The target was a tetratricopeptide repeat protein from Streptomyces decoyicus.

Target sequence: MAASSLDNGSTLSSRHQLGRFLAVAGHAEEALRELRDVISEQEQLHGPDHPRTFDTCYDHACVTGVVCHPRQSRPLLLALERDCRRVLGDEHAQTVRVRERLAAGERPWNASGDE

Starting antibody Fv, numbered sequentially along each chain: VH: QVQLQQSDAELVKPGASVKISCKASGYISLVLDMHWAKQKPEQGLEWIGYIDPLSGGTKYNEKFKGKATLTADKSSSTAYMQLNSLTSEDSAVYFCKRQSPRHWGQGTTLTVSS VL: DIQMTQSPASLSVSVGETVTITCRASENINNKLAWYQQKQGKSPQLLVYAASNLVDGVPSRFSGSGSGTQYSLKINSLQSEDFGSYYCQHWPGGTWTFGGGTRLEIK

Predicted structure:
């Protein structure tokens, strides 16, 4: 990731971090909206099959599990694992991360630990 | 590689109903809203509404309330639009489109003819 | 709801001319505006996103500009393949609004 040149709400990296912060702070609906908006703009910028898009999708899936129920994050994580595996390969770190999250089941996701 | 695949053109009689499908794939199709638009020949685009594929929640343009019903099947990654009580005014091309500007379905032509 | 007023509704122009199409929003949309080109019988194709960002593969004779409530699409040195319809759209967050469209025809 590019180093720390933050611009209020104008860079996708900064807005992704805002989404994570909102989730940690308990502003769950706001977090999901922000992360969804970032995903939409990342798709425009570099497409749905870009590692940065996958990172935001991962956080969105995990926050969905916290907000709603871990059961609701599972179909999202399965779809993401399939996308990551197709694009990046079976043993790529991002693919493995999704599999490990799936294997963790209902064990709590830690937003700060994923950075 | 087709991002959004819509069902084939339909020729139907007035008073009938039709269900148009839009199949999508990938993570993004499960989380971004699916929008629908209508375009009559040589006319502009009209927004019909959207469905949130996660919750099933919908929002409609008031003009299309009662005419269109949006549903989604998460297991097949397919969104549907049902149009009821068809008249010749419903003859148009119908598009599905993700929330983001990049991807449109190829369009489904509906012809309502007596 | 945000209203989008697009003008002109149609233009009859010759190859080589420069064309400007405008779109006015009823309130500040913070550059959340896209421009599409639509050929007869085809789906709309994205030209410009976020008011001014040209999509890869779109010729550099196309440009988007504007901010706040006023936006423009400019086509320099129009080519024969540029004829068709053009639409602006406010796309993010919930409901969508399309401009009424501009039909660009060969003179």
């Amino acid at each position: 990731m590019a180093a720390s040149s933050l611009d209020n709400g104008s860079t996708l990296s900064s807005r992704h971090q805002l989404g994570r912060f909102l989730a940690v702070a308990g502003h769950a609906e706001e977090a999901l909206r922000e992360l969804r908006d970032v995903i939409s703009e990342q798709e425009q910028l570099h497409g749905p099959d870009h590692p940065r898009t996958f990172d935001t999708c991962y956080d969105h899936a995990c926050v969905t599990g916290v907000v709603c129920h871990p059961r609701q994050s599972r179909p999202l994580l399965l779809a993401l694992e399939r996308d990551c595996r197709r694009v990046l390969g079976d043993e790529h770190a991002q693919t493995v991360r999704v599999r490990e999250r799936l294997a963790a089941g209902e064990r709590p996701w830690n937003a700060s630990g994923d950075e | 590689q087709v991002q959004l695949q819509q069902s084939d053109a339909e020729l139907v009689k007035p008073g009938a109903s039709v269900k148009i499908s839009c199949k999508a794939s990938g993570y993004i199709s499960l989380v971004l809203d699916m929008h629908w638009a209508k375009q009559k020949p040589e006319q502009g685009l009209e927004w019909i509404g959207y469905i949130d594929p996660l919750s099933g929640g919908t929002k409609y343009n008031e003009k299309f309330k009662g005419k269109a019903t949006l549903t989604a099947d998460k297991s097949s990654s397919t969104a549907y639009m049902q149009l009821n009580s068809l008249t010749s005014e419903d003859s148009a091309v119908y598009f599905c489109k993700r929330q983001s500007p990049r991807h449109w379905g190829q369009g489904t032509t509906l012809t309502v003819s007596s | 709801d945000i209203q989008m007023t697009q003008s002109p509704a149609s233009l009859s122009v010759s190859v080589g001319e420069t064309v400007t199409i405008t779109c006015r929003a009823s309130e500040n949309i913070n550059n959340k505006l896209a421009w599409y080109q639509q050929k007869q019988g085809k789906s709309p194709q994205l030209l410009v996103y976020a008011a001014s960002n040209l999509v890869d593969g779109v010729p550099s004779r196309f440009s988007g500009s504007g901010s706040g409530t006023q936006y423009s699409l400019k086509i320099n040195s129009l080519q024969s393949e540029d004829f068709g319809s053009y639409y602006c759209q406010h796309w993010p967050g919930g409901t969508w609004t399309f401009g009424g469209g501009t039909r660009l025809e060969i003179k």

All structures and changes in binding described here were computed predictions, and none was measured in the laboratory.

The first candidate changed heavy-chain isoleucine 28 to serine and arginine 102 to leucine. Ile28 had rested against target Ile39, Glu43 and Pro48, while Arg102 had hydrogen-bonded to the backbone of target Glu43 and Gln44. The pair came out behind in the prediction. Ser28 formed a hydrogen bond to target Glu43, but heavy-chain His103 lost its own, and Leu102 only grazed the surface. One new polar contact probably could not repay the lost packing and hydrogen bonds.

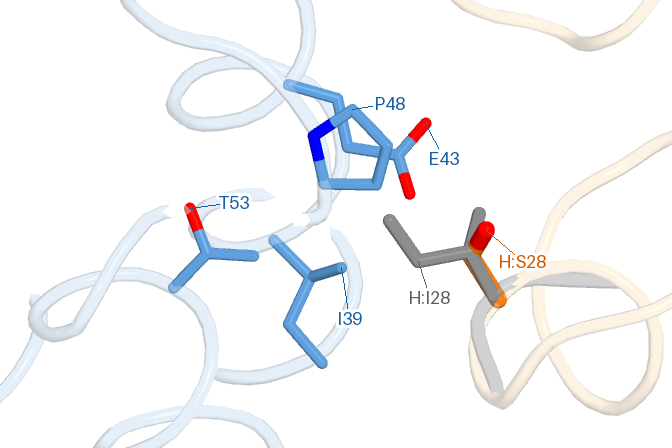
Heavy-chain isoleucine 28 to serine, with the old side chain in gray, the new one in orange, and target Ile39, Glu43 and Pro48 in blue. The close-ups each come from a single predicted structure, whose polar contacts are dashed; a bond that most other predictions lack is treated as absent in the text.

Next, heavy-chain leucine 54 to phenylalanine was combined with light-chain threonine 95 to proline. Leu54 had touched target Leu76, and Thr95 had no lasting partner on the target. This candidate scored above the starting design and became the parent sequence. Phe54 settled against target Thr64, and light-chain Ala50 met target Leu6, although heavy-chain Ile28 and Val31 gave up some packing. The broader aromatic side chain may have covered the helical surface better, but its share could not be separated from the proline's.

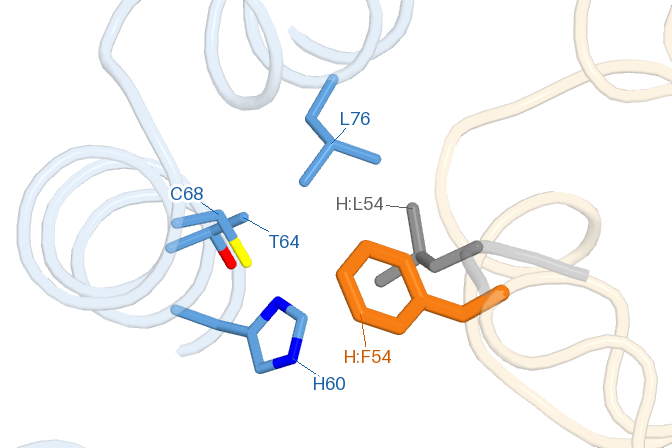
Heavy-chain leucine 54 to phenylalanine, near target His60, Thr64 and Leu76.

The third candidate carried heavy-chain aspartate 52 to glutamine and arginine 102 to leucine. In the parent sequence, Asp52 formed a salt bridge with target Arg36, and Arg102 bonded to the backbone of target Leu45. The calculation found little difference, and neither mutation was kept. Gln52 only brushed target Arg36, while the Leu102 backbone bonded to target Gln44. Added packing by heavy-chain Ile28 and Phe54 may have offset the losses.

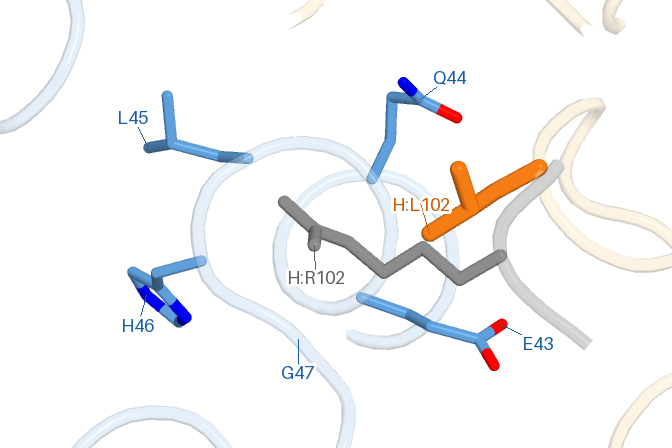
Heavy-chain arginine 102 to leucine, beside target Glu43, Gln44 and Leu45.

Heavy-chain isoleucine 28 to threonine was then paired with heavy-chain proline 101 to serine. Ile28 had lain against target Glu43 and Pro48, and Pro101 against target Gln44. The combination was strongly disfavored by the calculation. The antibody could not be placed reliably, so no new contacts could be read. Both candidates with a smaller, polar residue at position 28 had fallen behind, hinting at a need for hydrophobic bulk, though neither tested it alone.

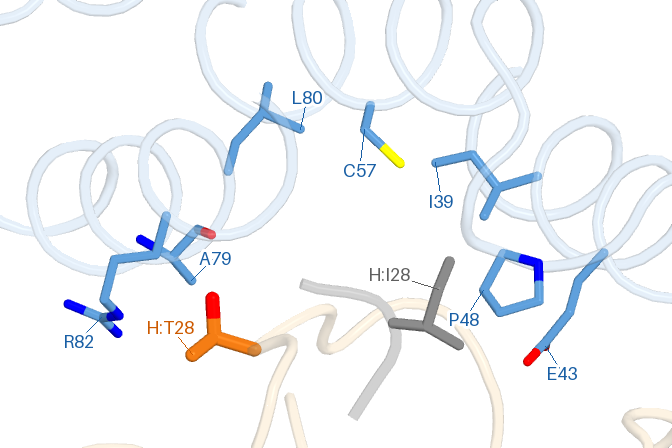
Heavy-chain isoleucine 28 to threonine, overlaid on the earlier design's pose near target Ile39, Glu43 and Pro48.

In the fifth candidate, heavy-chain aspartate 52 to glycine accompanied heavy-chain serine 100 to leucine. Asp52 had paired with target Arg36, and Ser100, in CDR-H3, had sat against target Glu43. These mutations were predicted to destabilize the complex greatly, and no dependable binding mode emerged. Leucine may have been too bulky so near the helix, or glycine may have loosened CDR-H2.

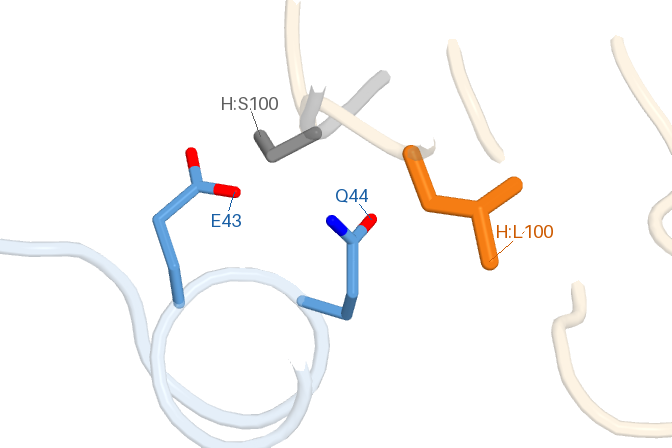
Heavy-chain serine 100 to leucine, with target Glu43 and Gln44.

Another candidate changed heavy-chain leucine 30 to phenylalanine and arginine 102 to leucine. Leu30 had contacted target Leu76, and Arg102 the backbone of target Leu45. It scored far below the parent sequence. Phe30 reached both Leu76 and Ala79 of the target, whereas Leu102 found no stable partner. The contacts did not explain so large a fall. Since Leu102 had been tolerated in the third candidate, suspicion fell on the larger ring at position 30.

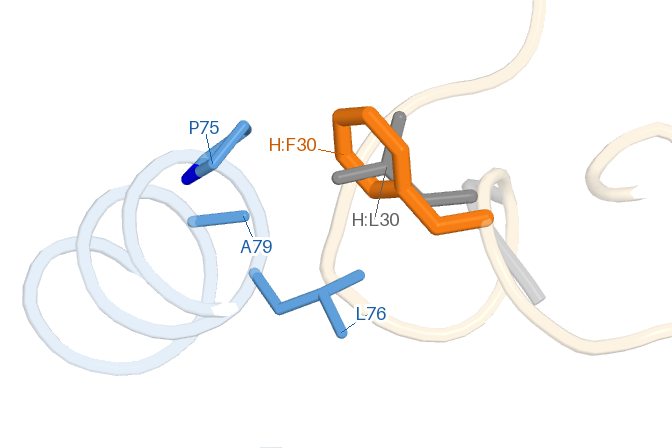
Heavy-chain leucine 30 to phenylalanine, near target Pro75, Leu76 and Ala79.

The seventh candidate joined heavy-chain leucine 32 to isoleucine with light-chain lysine 32 to glycine. The leucine had leaned on target Arg36 and Ser40, while the lysine had only skimmed target Leu6. The prediction was about level, and the parent sequence stood. Ile32 contacted target Arg36 and Ile39, and the glycine made no lasting contact. Exchanging aliphatic side chains of equal size apparently preserved the fit against this helix.

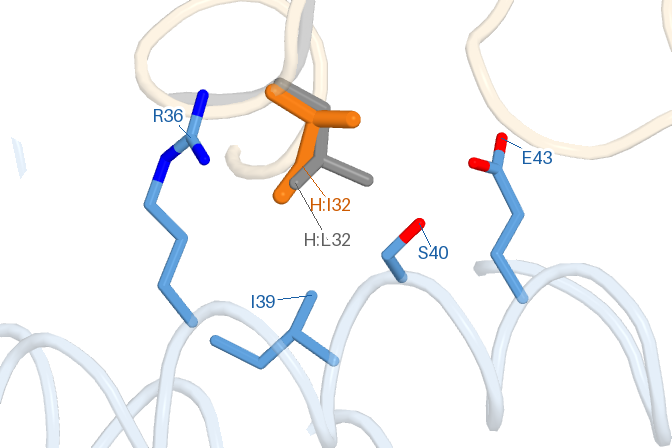
Heavy-chain leucine 32 to isoleucine, beside target Arg36, Ile39 and Ser40.

Heavy-chain leucine 32 to arginine was then tried with heavy-chain aspartate 52 to tyrosine. Both original residues had engaged target Arg36, one by packing and the other by charge. The pair was expected to hurt severely, and the model gave no trustworthy arrangement of the complex. Adding a positive charge near the target's arginine while removing a negative one plausibly caused repulsion, and two larger side chains may also have crowded the site.

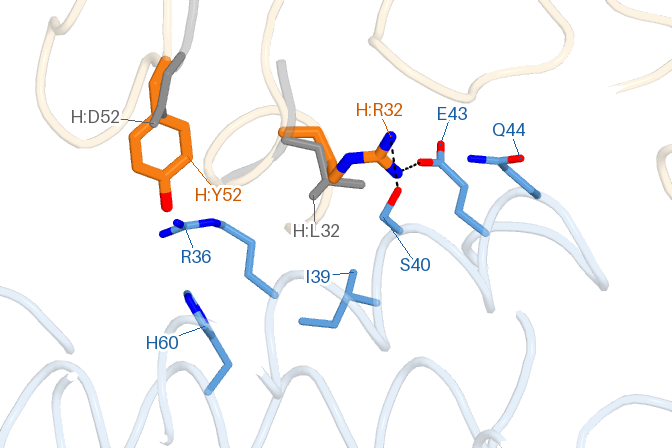
Heavy-chain leucine 32 to arginine and aspartate 52 to tyrosine, around target Arg36, Ile39 and Ser40.

The ninth candidate made a single mutation, light-chain tryptophan 91 to asparagine, in a CDR-L3 residue that had rested on target Gln44. It scored about even with the parent sequence and was not retained. Asn91 had no persistent contact, while heavy-chain Arg102 gained a hydrogen bond to the backbone of target Glu43. Either the ring contributed little in this pose or the new bond compensated.

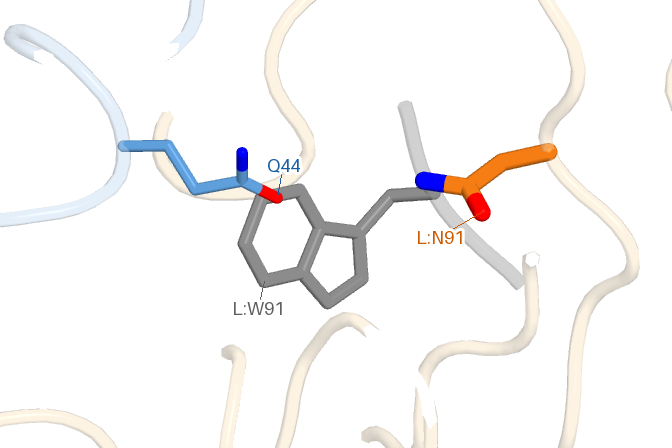
Light-chain tryptophan 91 to asparagine, with target Gln44.

Heavy-chain aspartate 33 to proline was also tested alone. Asp33, in CDR-H1, had formed a salt bridge with target Arg36. The calculation was essentially indifferent, and the parent sequence stayed. Pro33 made only glancing contact with that arginine. The bridge may have been worth little overall, as often happens when charged groups must shed water in order to pair.

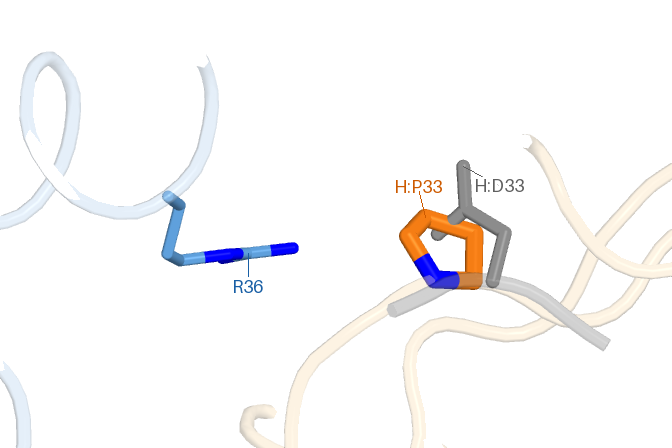
Heavy-chain aspartate 33 to proline, with target Arg36.

The eleventh candidate combined heavy-chain tyrosine 27 to serine with light-chain tyrosine 49 to leucine. Tyr27 had nestled among target Cys57, Ala61, Leu76 and Leu80, hydrogen-bonding to the backbone of the first two and to target His60. Tyr49, a framework residue, had lightly touched target Leu6, Gln44 and Leu45. The candidate came out far behind in the prediction, with no credible placement on the target. Loss of the well-enclosed heavy-chain ring seemed the likelier cause, although the mutations were not separated.

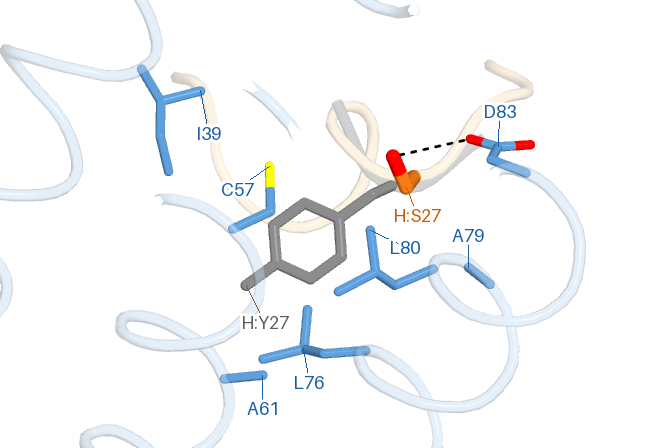
Heavy-chain tyrosine 27 to serine, among target Cys57, Ala61, Leu76 and Leu80.

Heavy-chain proline 101 to serine then returned on its own, replacing the ring that had lain against target Gln44. It was favored by the calculation and entered the parent sequence. Ser101 scarcely reached target Glu43, but heavy-chain Ser100 and Ile28 gained packing on target Ser40 and Ile39, respectively, and light-chain Tyr49 met target Leu45. Heavy-chain Asp52 lost its salt bridge. Releasing proline's backbone constraint probably let CDR-H3 settle better. The result also pointed to Thr28 as the liability in the fourth candidate.

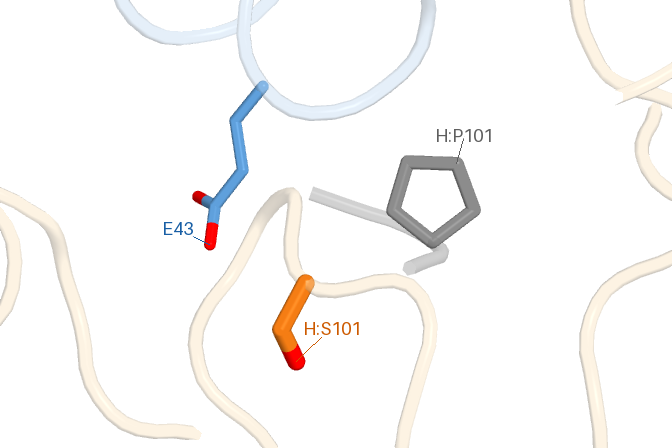
Heavy-chain proline 101 to serine near target Glu43, with the old binder overlaid on the new pose.

The next candidate changed heavy-chain glycine 26 to serine and serine 100 to alanine. Gly26 had been marginally in contact with target Ala79 and Asp83. Ser100 had fitted against target Ser40, Glu43 and Gln44, hydrogen-bonding to Glu43 and the Ser40 backbone. A large destabilization of the complex was predicted, and its geometry became uncertain. Alanine's lack of a hydroxyl offered one explanation, though CDR-H1 may also have needed a backbone shape that glycine adopts most easily.

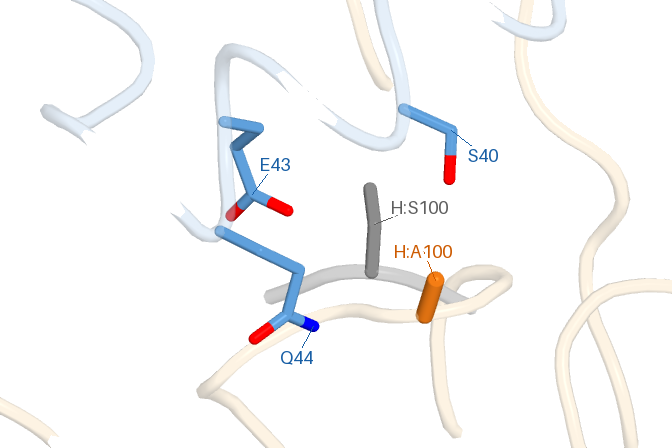
Heavy-chain serine 100 to alanine, beside target Ser40, Glu43 and Gln44.

Heavy-chain tyrosine 27 to phenylalanine was paired with heavy-chain serine 101 to threonine. Tyr27 still held its hydrogen bonds to target Cys57, His60 and Ala61, while Ser101 lay at the fringe of target Glu43. This candidate scored far below the parent sequence. Phe27 kept much of the packing but none of those bonds. Thr101 remained peripheral, and neighboring Ser100 lost contact with target Gln44. The missing tyrosine hydroxyl was a plausible cause in this pose, but the branched threonine could also have disturbed CDR-H3.

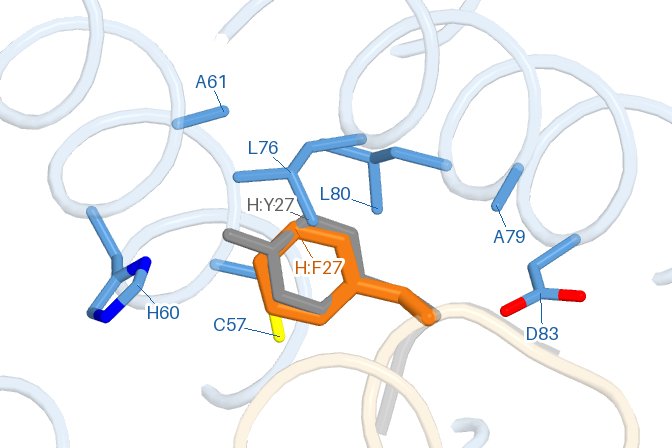
Heavy-chain tyrosine 27 to phenylalanine, among target Cys57, His60, Ala61 and Leu76.

The fifteenth candidate brought together heavy-chain aspartate 33 to proline and aspartate 52 to glutamine. Asp33 had been bridging to target Arg36, whereas Asp52 no longer had a steady partner. The pair came out ahead in the prediction and was carried forward. Both new residues only brushed that arginine, and the antibody shifted. Heavy-chain Tyr27 gave up its bonds to target Cys57 and His60 and met target Pro48, while heavy-chain Leu32 and Phe54 added packing on target Ile39 and Leu76, respectively. Each mutation had earlier appeared in a neutral candidate, so the gain probably depended on their combination or on the presence of heavy-chain Ser101.

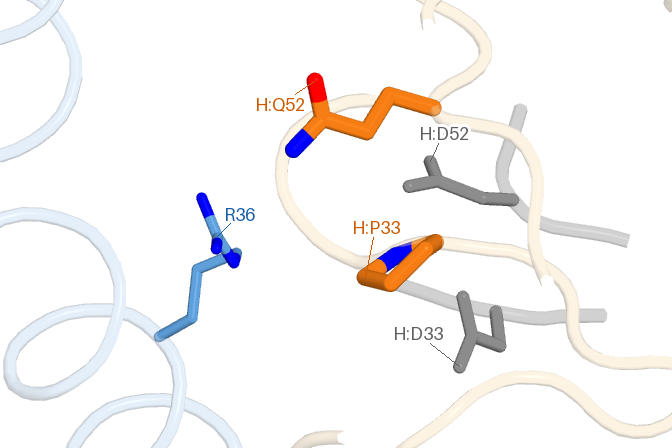
Heavy-chain aspartate 33 to proline and aspartate 52 to glutamine, with target Arg36.

Heavy-chain proline 33 to methionine followed, at a residue that had hardly touched target Arg36. The mutation was disfavored by the calculation. Met33 did lie against the arginine, and heavy-chain Ser29 gained a hydrogen bond to target Glu43, but heavy-chain Phe54 traded target Thr64 for Pro75. Proline may have maintained a loop shape that mattered more in this pose than the added contacts.

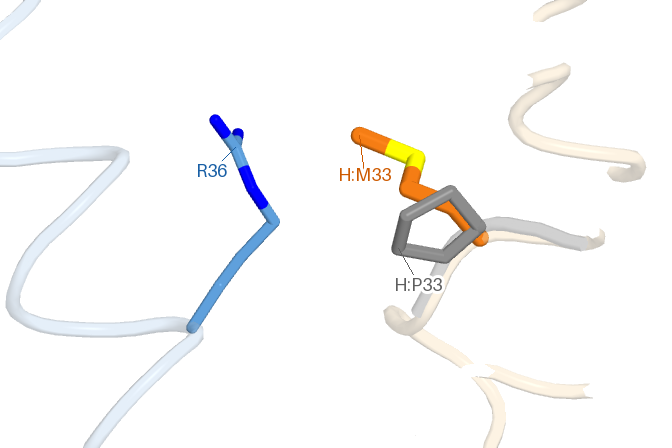
Heavy-chain proline 33 to methionine, with target Arg36.

The best design was therefore the fifteenth candidate, which scored far above the start and had a confidently predicted interface. It carried heavy-chain Pro33, Gln52, Phe54 and Ser101, together with light-chain Pro95.

Final sequence: VH: QVQLQQSDAELVKPGASVKISCKASGYISLVLPMHWAKQKPEQGLEWIGYIQPFSGGTKYNEKFKGKATLTADKSSSTAYMQLNSLTSEDSAVYFCKRQSSRHWGQGTTLTVSS VL: DIQMTQSPASLSVSVGETVTITCRASENINNKLAWYQQKQGKSPQLLVYAASNLVDGVPSRFSGSGSGTQYSLKINSLQSEDFGSYYCQHWPGGPWTFGGGTRLEIK

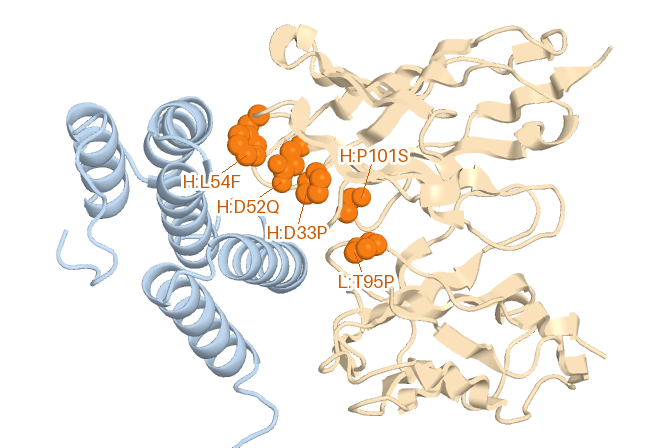
The final complex, with the target in pale blue, the binder in pale orange, and side chains that differ from the start as orange spheres.

Taken together, the predictions favored a hydrophobic heavy-chain surface across the target's helices: Tyr27 on target Pro48 and Asp83, Val31 on target Cys57 and His60, an aliphatic residue 32 on target Arg36 and Ile39, and aromatic Phe54 on target Thr64 and Leu76. Beside it they favored a polar CDR-H3, with Arg98 and a small, hydroxyl-bearing Ser100 engaging target Glu43, and Gln99 and Arg102 bonding to target Ser40 and Gln44. In the final model, light-chain Lys32 paired with target Glu34 and Asp37 and light-chain Trp91 lay along the same helix, though both had been replaceable in an earlier pose.

Acidic partners for target Arg36 were dispensable, and loop shape seemed to count for more, with proline ultimately preferred at heavy-chain position 33 and serine at 101. The changes to avoid, inferred mostly from paired mutations, lay in the heavy chain: replacing Tyr27 or Ser100, putting a small polar residue at 28, enlarging residue 30, or placing a positive charge at 32.